Replacements in an antibody Fv modelled against excinuclease ABC subunit A

The target was excinuclease ABC subunit A from Rheinheimera pacifica, possibly a single domain of it: MNKKIMLVALSAALICGTAEARNDVLNLPLDKIIGTDKANQALHNVPVYFAGQSHPAISSNWGEVTTSRKTNAFGKSDEEACQWVLLSALKVLQEAAQQRGYDAVVNIRSNYQNKEFTSATEFQCGAGAIMAGVALKGDLVKF

The starting Fv was: VH: EVQLQQSGPVLVKPGASVKISCKASGYTITSEDMHWVRQSNGKSLEWIGRIIVKYEVMSYKHNFKDKASLTVDKSSSTAYMELHSLTSEDSAVYYCARGDFDYWGQGTTLTVSS VL: QAVVTQESALTTSPGETVTLTCRSSTGAITSKDDVNWVQEKPDHLFTGLIAGTINRLPGVPARFSGSLIGDKAALTITGAQTEDEAIYFCALPIRGNWVFGGGTKLTVL

Folding the sequences together gives this model.
């Protein structure tokens, strides 16, 4: 009568060994986050422009920079986690511009997993149950 | 005293990737940028890229954008450069150098041999 | 594509003043540029000397100075010493990419 209990314990151990983490690559709208109160509170007062968006004439270009950011996605929707990590990535680009004495970040493109995605209206995010990630490229400029 | 200690020499086959480390001591790694530079067969120094360590923001020379990936582990005060899809043309001595090129690592010799 | 050009070799004597130059293929080097000078001694011992064209880095002997001369950057060693025998590189950023010169081998005899 005691042999059935030991078999149940062994079956549970085998199930735990096969899980694979989710990573969905999403194209998400910029207009649902950029220009909102949430974004304005999270970001510095340094203008950011995605590729294809209008900006003032450039007088000096420091050069192209890139960043890759991740955030905790636990208990968040994919869209919410992705919006937070986008703001994190934009913020560090703004800080790099400020550190150099530059005015803005322009020509911003997604670069998730070293795959460039160019859009004036969307960004790419890798979404999973535990983590979300955004990678961006952009130029540090003076107007 | 500022020191940048790099990982030892590497011998790899074409197509491989390698990760070179640069451990910083004697200063706070987030206070300065970290540059990566290579020197081939006694030729001029070639700038690969830099990481703005505080913000983890990188810039690369155009021909290295798909070749090199710069990272940092702030908790271990260690900067890394990963080199991808290696060919014999990538055989060189690779250096890390602090923001104003004031302090340099001792160099890491990379040999890519078929 | 940008090329930074330096003298390939110079010879001086202890106590003499020697000037090394640094030229850019993209145009005149001006006060808006950021020129660094680096010394390489035997066994790949690299140290910085000058940043921002004129600023001597901490711990660098006062005999080293950086300047602009005409359309070039210059490193001047006033009263060269035997331990100054080394290779000297200049570098400057062009659109955020640092470009190094070919280096000048300085011999002190």
């Amino acid at each position: 009568m005691n042999k059935k209990i030991m078999l149940v314990a062994l079956s549970a151990a085998l199930i735990c060994g096969t899980a694979e983490a989710r990573n969905d690559v999403l194209n998400l709208p910029l207009d649902k986050i950029i220009g909102t109160d949430k974004a304005n509170q999270a970001l510095h007062n340094v203008p950011v422009y995605f590729a294809g968006q209008s900006h003032p004439a450039i007088s000096s270009n420091w050069g192209e920079v890139t960043t890759s950011r991740k955030t905790n996605a636990f208990g968040k929707s994919d869209e919410e986690a992705c919006q937070w990590v986008l703001l994190s990535a934009l913020k560090v680009l703004q800080e790099a511009a400020q550190q150099r004495g530059y005015d803005a970040v322009v020509n911003i493109r997604s670069n998730y997993q070293n795959k460039e995605f160019t859009s004036a209206t969307e960004f790419q995010c890798g979404a999973g149950a535990i983590m979300a990630g955004v990678a961006l490229k952009g130029d540090l400029v003076k107007f | 005293e500022v020191q940048l200690q790099q990982s030892g020499p590497v011998l790899v086959k074409p197509g491989a990737s390698v990760k070179i480390s640069c451990k910083a001591s004697g200063y706070t790694i987030t206070s300065e940028d970290m540059h990566w530079v290579r020197q081939s067969n006694g030729k001029s120094l070639e700038w690969i890229g830099r990481i703005i360590v505080k913000y983890e923001v990188m810039s690369y020379k155009h021909n290295f954008k798909d070749k090199a990936s710069l990272t940092v582990d702030k908790s271990s005060s260690t900067a890394y450069m990963e080199l991808h899809s290696l060919t014999s043309e990538d055989s060189a001595v690779y250096y890390c150098a602090r923001g104003d090129f004031d302090y340099w690592g001792q160099g890491t010799t990379l040999t890519v041999s078929s | 594509q940008a090329v930074v050009t330096q003298e390939s070799a110079l010879t001086t004597s202890p106590g003499e003043t020697v000037t090394l130059t640094c030229r850019s293929s993209t145009g005149a080097i001006t006060s808006k540029d950021d020129v660094n000078w680096v010394q390489e001694k035997p066994d790949h011992l690299f140290t910085g000397l000058i940043a921002g064209t004129i600023n001597r880095l901490p711990g660098v002997p006062a005999r080293f100075s950086g300047s602009l001369i005409g359309d070039k950057a210059a490193l001047t060693i006033t009263g060269a010493q035997t331990e100054d025998e080394a290779i000297y590189f200049c570098a400057l950023p062009i659109r955020g990419n640092w470009v190094f010169g070919g280096g000048t081998k300085l011999t002190v005899l």

Numbering is sequential along each chain; H: and L: mark the antibody's heavy and light chains, and target residues carry no prefix. All structures and effects on binding were computational predictions, not measurements.

The site comprised a strand running from Asn61 to Arg69 and a helical face from Val92 to Arg100. CDR-H2 made most of the starting contacts. H:Tyr55, H:Val57 and H:Ile52 lay against the helix, while the backbones of H:Glu56 and H:Met58 hydrogen-bonded to Thr67 and Thr66. H:Asp33 formed a salt bridge with Arg100, and L:Gly96 made a backbone hydrogen bond with Trp62. Each trial was compared with the baseline, the best design up to that point.

1. Consider first H:Lys54Glu, which was predicted to hurt binding. The lysine, in CDR-H2, had no steady target contact, and the glutamate only grazed Gln99. The pose shifted and the bond between L:Gly96 and Trp62 was lost, so the charge reversal may have cost an anchor elsewhere.

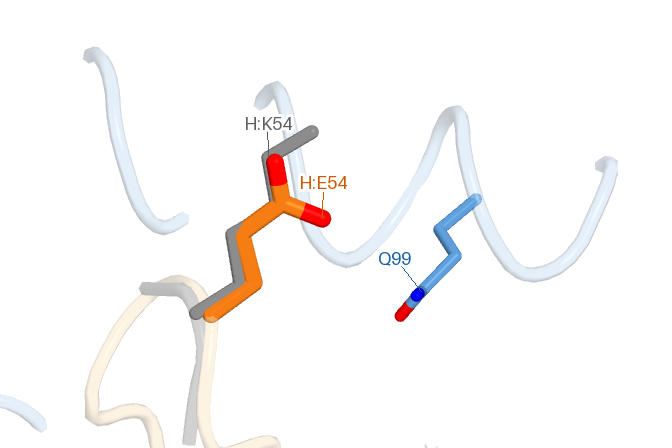
H:Lys54Glu near Gln99, with the old side chain in gray, the new one in orange and the target in blue. Dashes in these pictures mark polar contacts in a single prediction; the text counts only contacts that most of the models share.

2. For H:Val53Thr, the outcome was a binder likely on par with the baseline, which was retained. Neither of these similarly shaped side chains made steady contact from this CDR-H2 position. H:Ser59 lost its contact with Val65 at no evident cost.

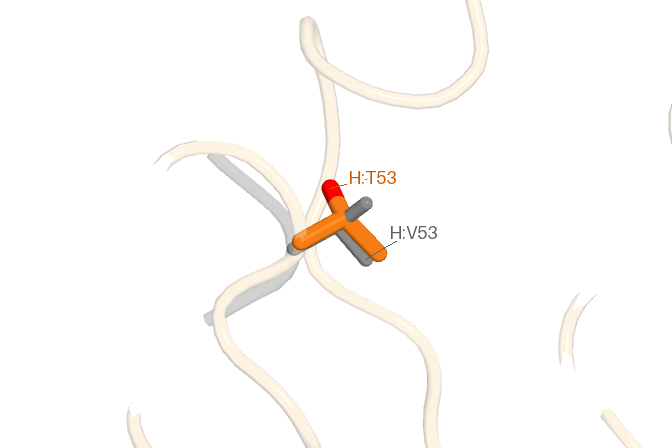
H:Val53Thr, with no target residue close enough to draw.

3. Given H:Tyr55Asp + H:Ser59Glu, the Fv was expected to bind far worse. The tyrosine had rested against Glu95 and Gln99, and the serine against Val65; the variant could not be placed reliably on the target. Exchanging a ring for a carboxylate beside Glu95 could be unfavorable, as could crowding at H:59, but the two effects were not separated.

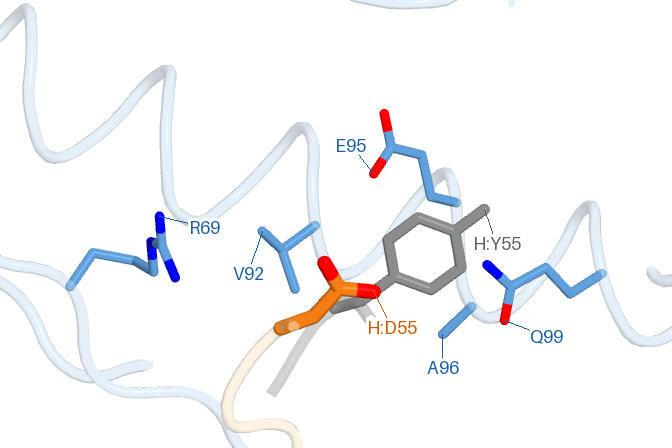
H:Tyr55Asp with Arg69, Val92, Glu95, Ala96 and Gln99.

4. H:Ser59Ile likely made the Fv a far looser binder than the baseline. The serine's contact with Val65 gave way to an uncertain pose. Although isoleucine might seem a natural partner for valine, this end of CDR-H2 may have had room only for a small side chain.

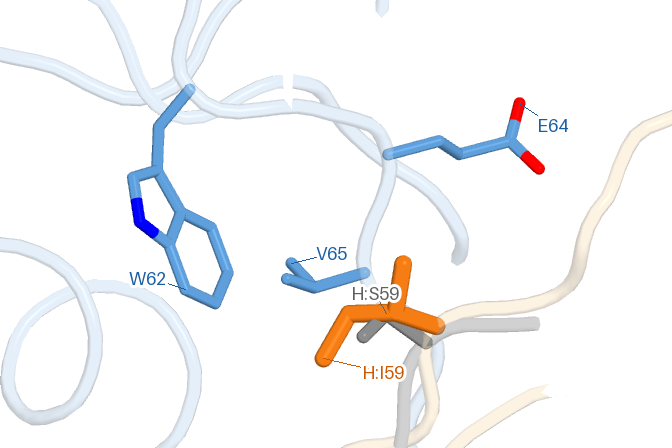
H:Ser59Ile with Trp62, Glu64 and Val65.

5. Adding H:Glu56Leu + L:Arg95Lys was predicted to make binding much weaker. The glutamate's backbone had bonded to Thr67, while the CDR-L3 arginine had brushed Asn61, Trp62 and Gly63. No dependable pose emerged. Removing an acid near Arg69 was one plausible cause, though the lysine could also have contributed.

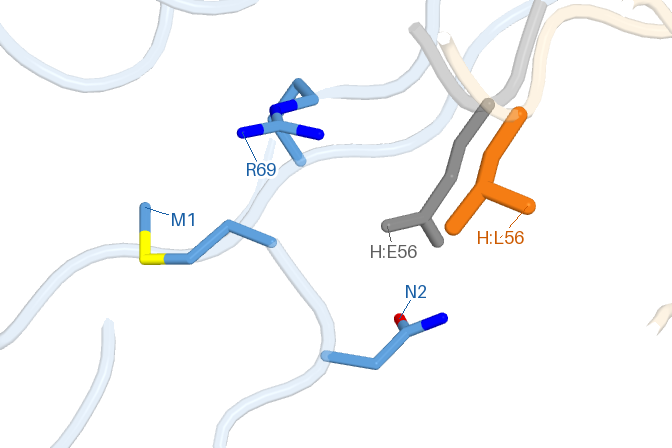
H:Glu56Leu with Met1, Asn2 and Arg69.

6. Consider next H:Ile52Met + H:Val53Thr, which was predicted to help binding and became the baseline. Isoleucine had touched only Arg100, whereas methionine also reached Trp62 and Ala96; the threonine again made no steady contact. The pose shifted, and H:Val57 lost Leu93. Since H:Val53Thr alone had been neutral, the gain probably came from the longer, flexible methionine spanning strand and helix.

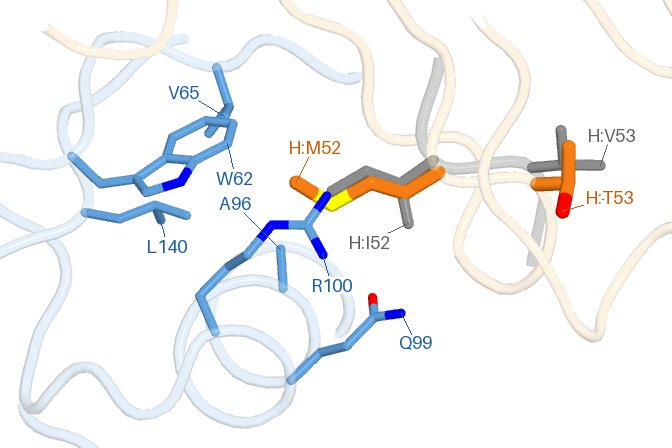
H:Ile52Met + H:Val53Thr with Trp62, Val65, Ala96, Gln99, Arg100 and Leu140.

7. For H:Glu56Tyr + H:Val57Ile, the outcome was a binder likely far looser than the baseline. The glutamate had bonded to Thr67 through its backbone, and the valine had nestled among Val65, Val92 and Ala96. The variant's placement was unreliable. Either losing the acid or overfilling the nonpolar patch could have been responsible.

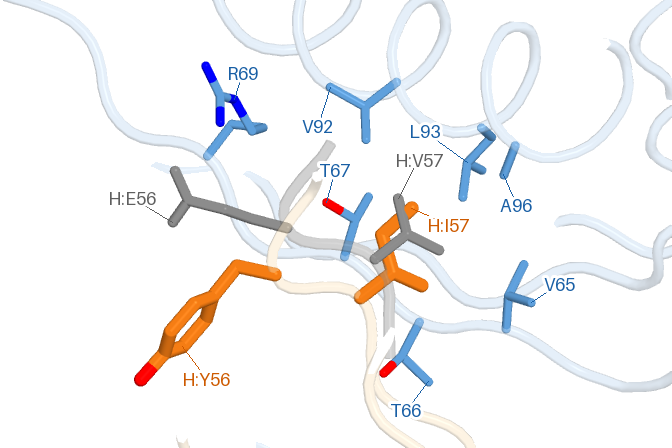
H:Glu56Tyr + H:Val57Ile with Val65, Thr66, Thr67, Arg69, Val92, Leu93 and Ala96.

8. With H:Tyr55Arg, the Fv was expected to bind far worse. The tyrosine's packing against Glu95 and Gln99 was succeeded by no credible pose, although arginine could in principle pair with Glu95. Together with trial 3, this suggested that the helix suited a flat aromatic ring better than either charge.

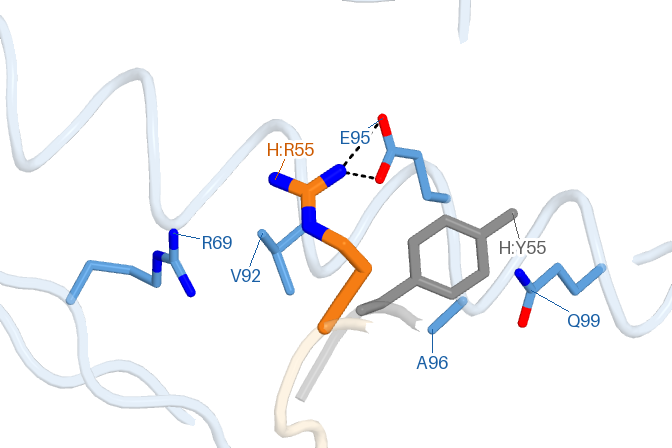
H:Tyr55Arg with Arg69, Val92, Glu95, Ala96 and Gln99.

9. H:Ser59Val likely made the Fv a much looser binder. In this baseline the serine lay against Trp62, as did the valine, but H:Met52 lost its contact with Ala96. As with isoleucine, a branched nonpolar side chain appeared to fit poorly here, perhaps by disturbing the seating of the loop.

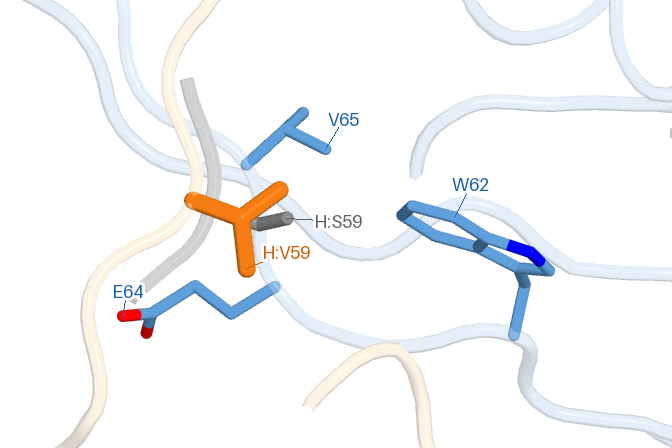
H:Ser59Val with Trp62, Glu64 and Val65.

10. Adding L:Asn55Lys was predicted to make binding tighter, and it was carried forward. Neither residue at this CDR-L2 position made steady contact with the target. H:Val57 regained Leu93, but the contacts did not explain how the replacement brought that about.

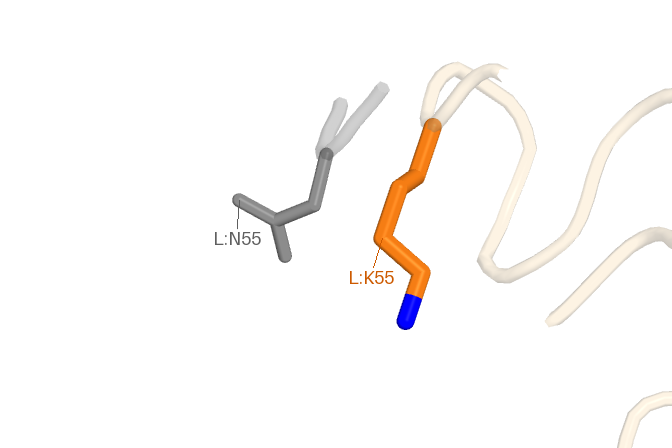
L:Asn55Lys, with no target residue close enough to draw.

11. Consider now H:Glu32Lys, which was predicted to leave binding about the same and was not kept. This CDR-H1 position had no steady contact before or after. Although it adjoined H:Asp33, its charge apparently mattered little to the target.

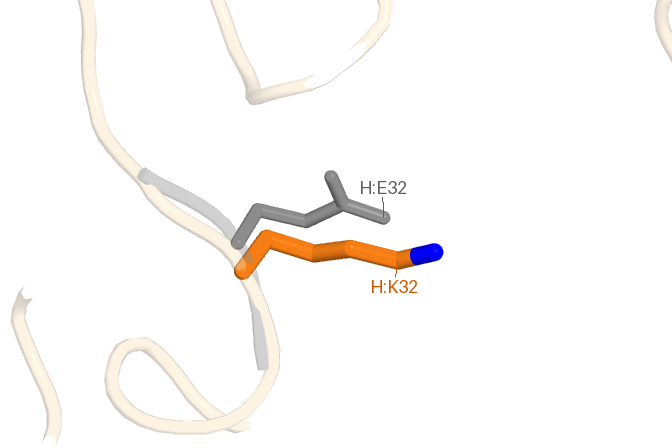
H:Glu32Lys, with no target residue close enough to draw.

12. For H:Asp33Tyr + H:Arg50Ser, the outcome was a binder likely far looser than the baseline. The aspartate's salt bridge to Arg100 was exchanged for tyrosine packing on Trp62, Gln99 and Arg100 and a hydrogen bond to the Ala96 backbone. The arginine had leaned on Trp62, close to the like-charged Arg100; serine scarcely reached Trp62. In the shifted pose, H:Ser31 bonded to Gln99, H:Met52 traded Trp62 and Arg100 for Glu95, and H:Tyr55 traded Gln99 for Val92. The new contacts seemingly could not compensate for the old, though neither replacement was tested alone.

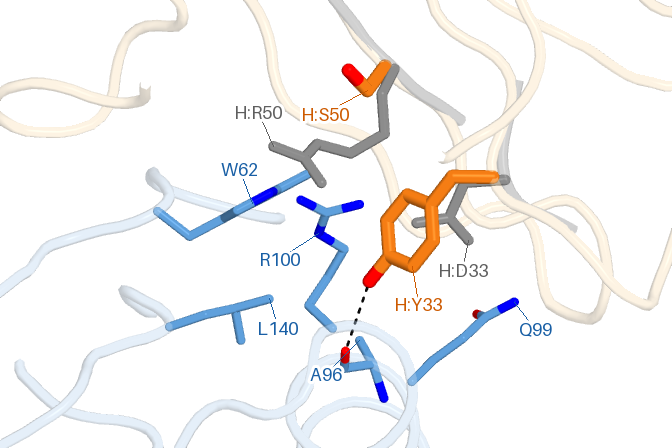
H:Asp33Tyr + H:Arg50Ser, the old binder laid onto the new pose, with Trp62, Ala96, Gln99, Arg100 and Leu140.

13. Given H:Glu56His, the Fv was expected to bind far worse. Histidine preserved the backbone bond to Thr67 but not the salt bridge that glutamate made with Arg69 in this baseline, and H:Met52 lost Trp62. A need for negative charge here would also fit the leucine and tyrosine variants of trials 5 and 7.

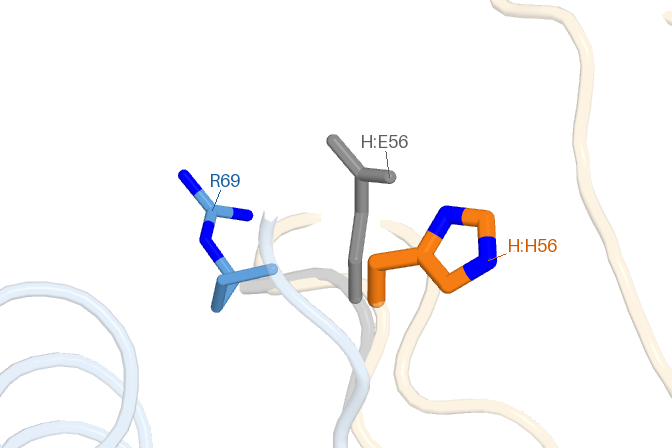
H:Glu56His with Arg69.

14. H:Val57Pro likely made the Fv a far looser binder. Valine had contacted Val65, Val92, Leu93 and Ala96, whereas the proline variant found no convincing pose. Proline may have both filled this patch poorly and distorted the backbone between the hydrogen-bonding residues H:Glu56 and H:Met58.

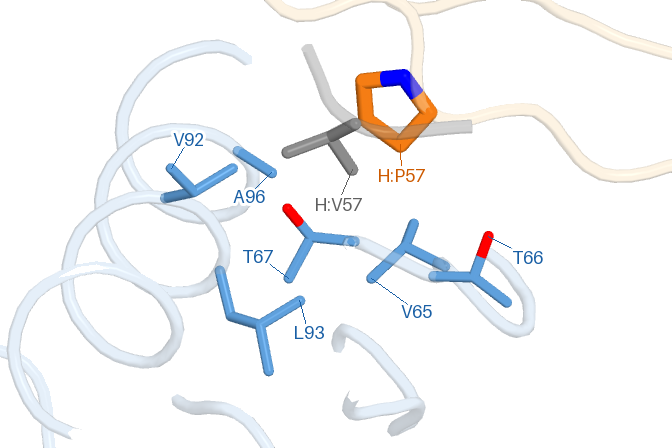
H:Val57Pro with Val65, Thr66, Thr67, Val92, Leu93 and Ala96.

15. Adding L:Pro93Glu was predicted to make binding tighter, and it entered the baseline. The CDR-L3 proline had no steady contact, and the glutamate only skimmed Trp62. However, L:Arg95 now packed against Asn61, and H:Lys65 no longer lay near the like-charged Lys137. The benefit may have been indirect, with removal of the proline letting the loop settle against the strand.

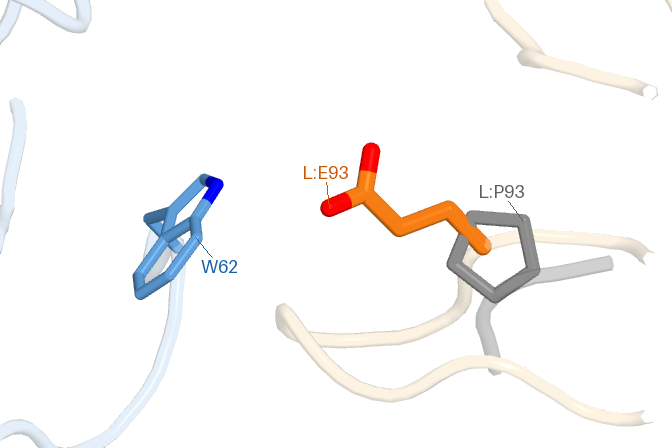
L:Pro93Glu with Trp62.

The best design carried H:Ile52Met + H:Val53Thr + L:Asn55Lys + L:Pro93Glu. It was predicted to bind far better than the starting Fv, with a confidently modelled interface. Its sequence was: VH: EVQLQQSGPVLVKPGASVKISCKASGYTITSEDMHWVRQSNGKSLEWIGRIMTKYEVMSYKHNFKDKASLTVDKSSSTAYMELHSLTSEDSAVYYCARGDFDYWGQGTTLTVSS VL: QAVVTQESALTTSPGETVTLTCRSSTGAITSKDDVNWVQEKPDHLFTGLIAGTIKRLPGVPARFSGSLIGDKAALTITGAQTEDEAIYFCALEIRGNWVFGGGTKLTVL

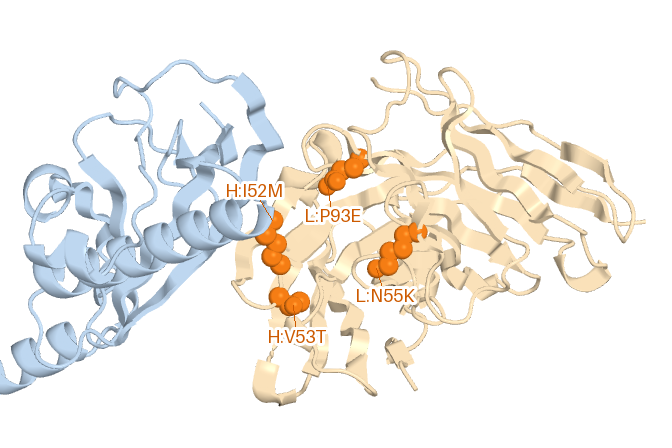
The final complex, with the target in pale blue, the binder in pale orange and the side chains that differ from the start as orange spheres.

The predictions favored a binder that gripped strand and helix together through CDR-H2. On the helix, they favored an aromatic ring at H:55 against Glu95 and Gln99, and a compact valine at H:57 among Val65, Val92 and Ala96. A flexible methionine at H:52 bridged Trp62 and Ala96, with H:Asp33 paired to Arg100 and H:Arg50 resting on Trp62. An acid was preferred at H:56, although its salt bridge to Arg69 was not evident in the final model, and a small serine at H:59.

The strand was held by backbone hydrogen bonds from H:Glu56, H:Met58 and L:Gly96, supplemented by H:Tyr60 on Thr66 and L:Arg95 on Asn61; H:Asp66 also bonded to the loop residue Asn114. Lysine at L:55 and glutamate at L:93 were favored despite little or no direct contact, while H:32 and H:53 tolerated the replacements tried. The predictions argued against glutamate at H:54, charge at H:55, loss of the acid at H:56, proline at H:57, larger side chains at H:59, and giving up H:Asp33 and H:Arg50 together.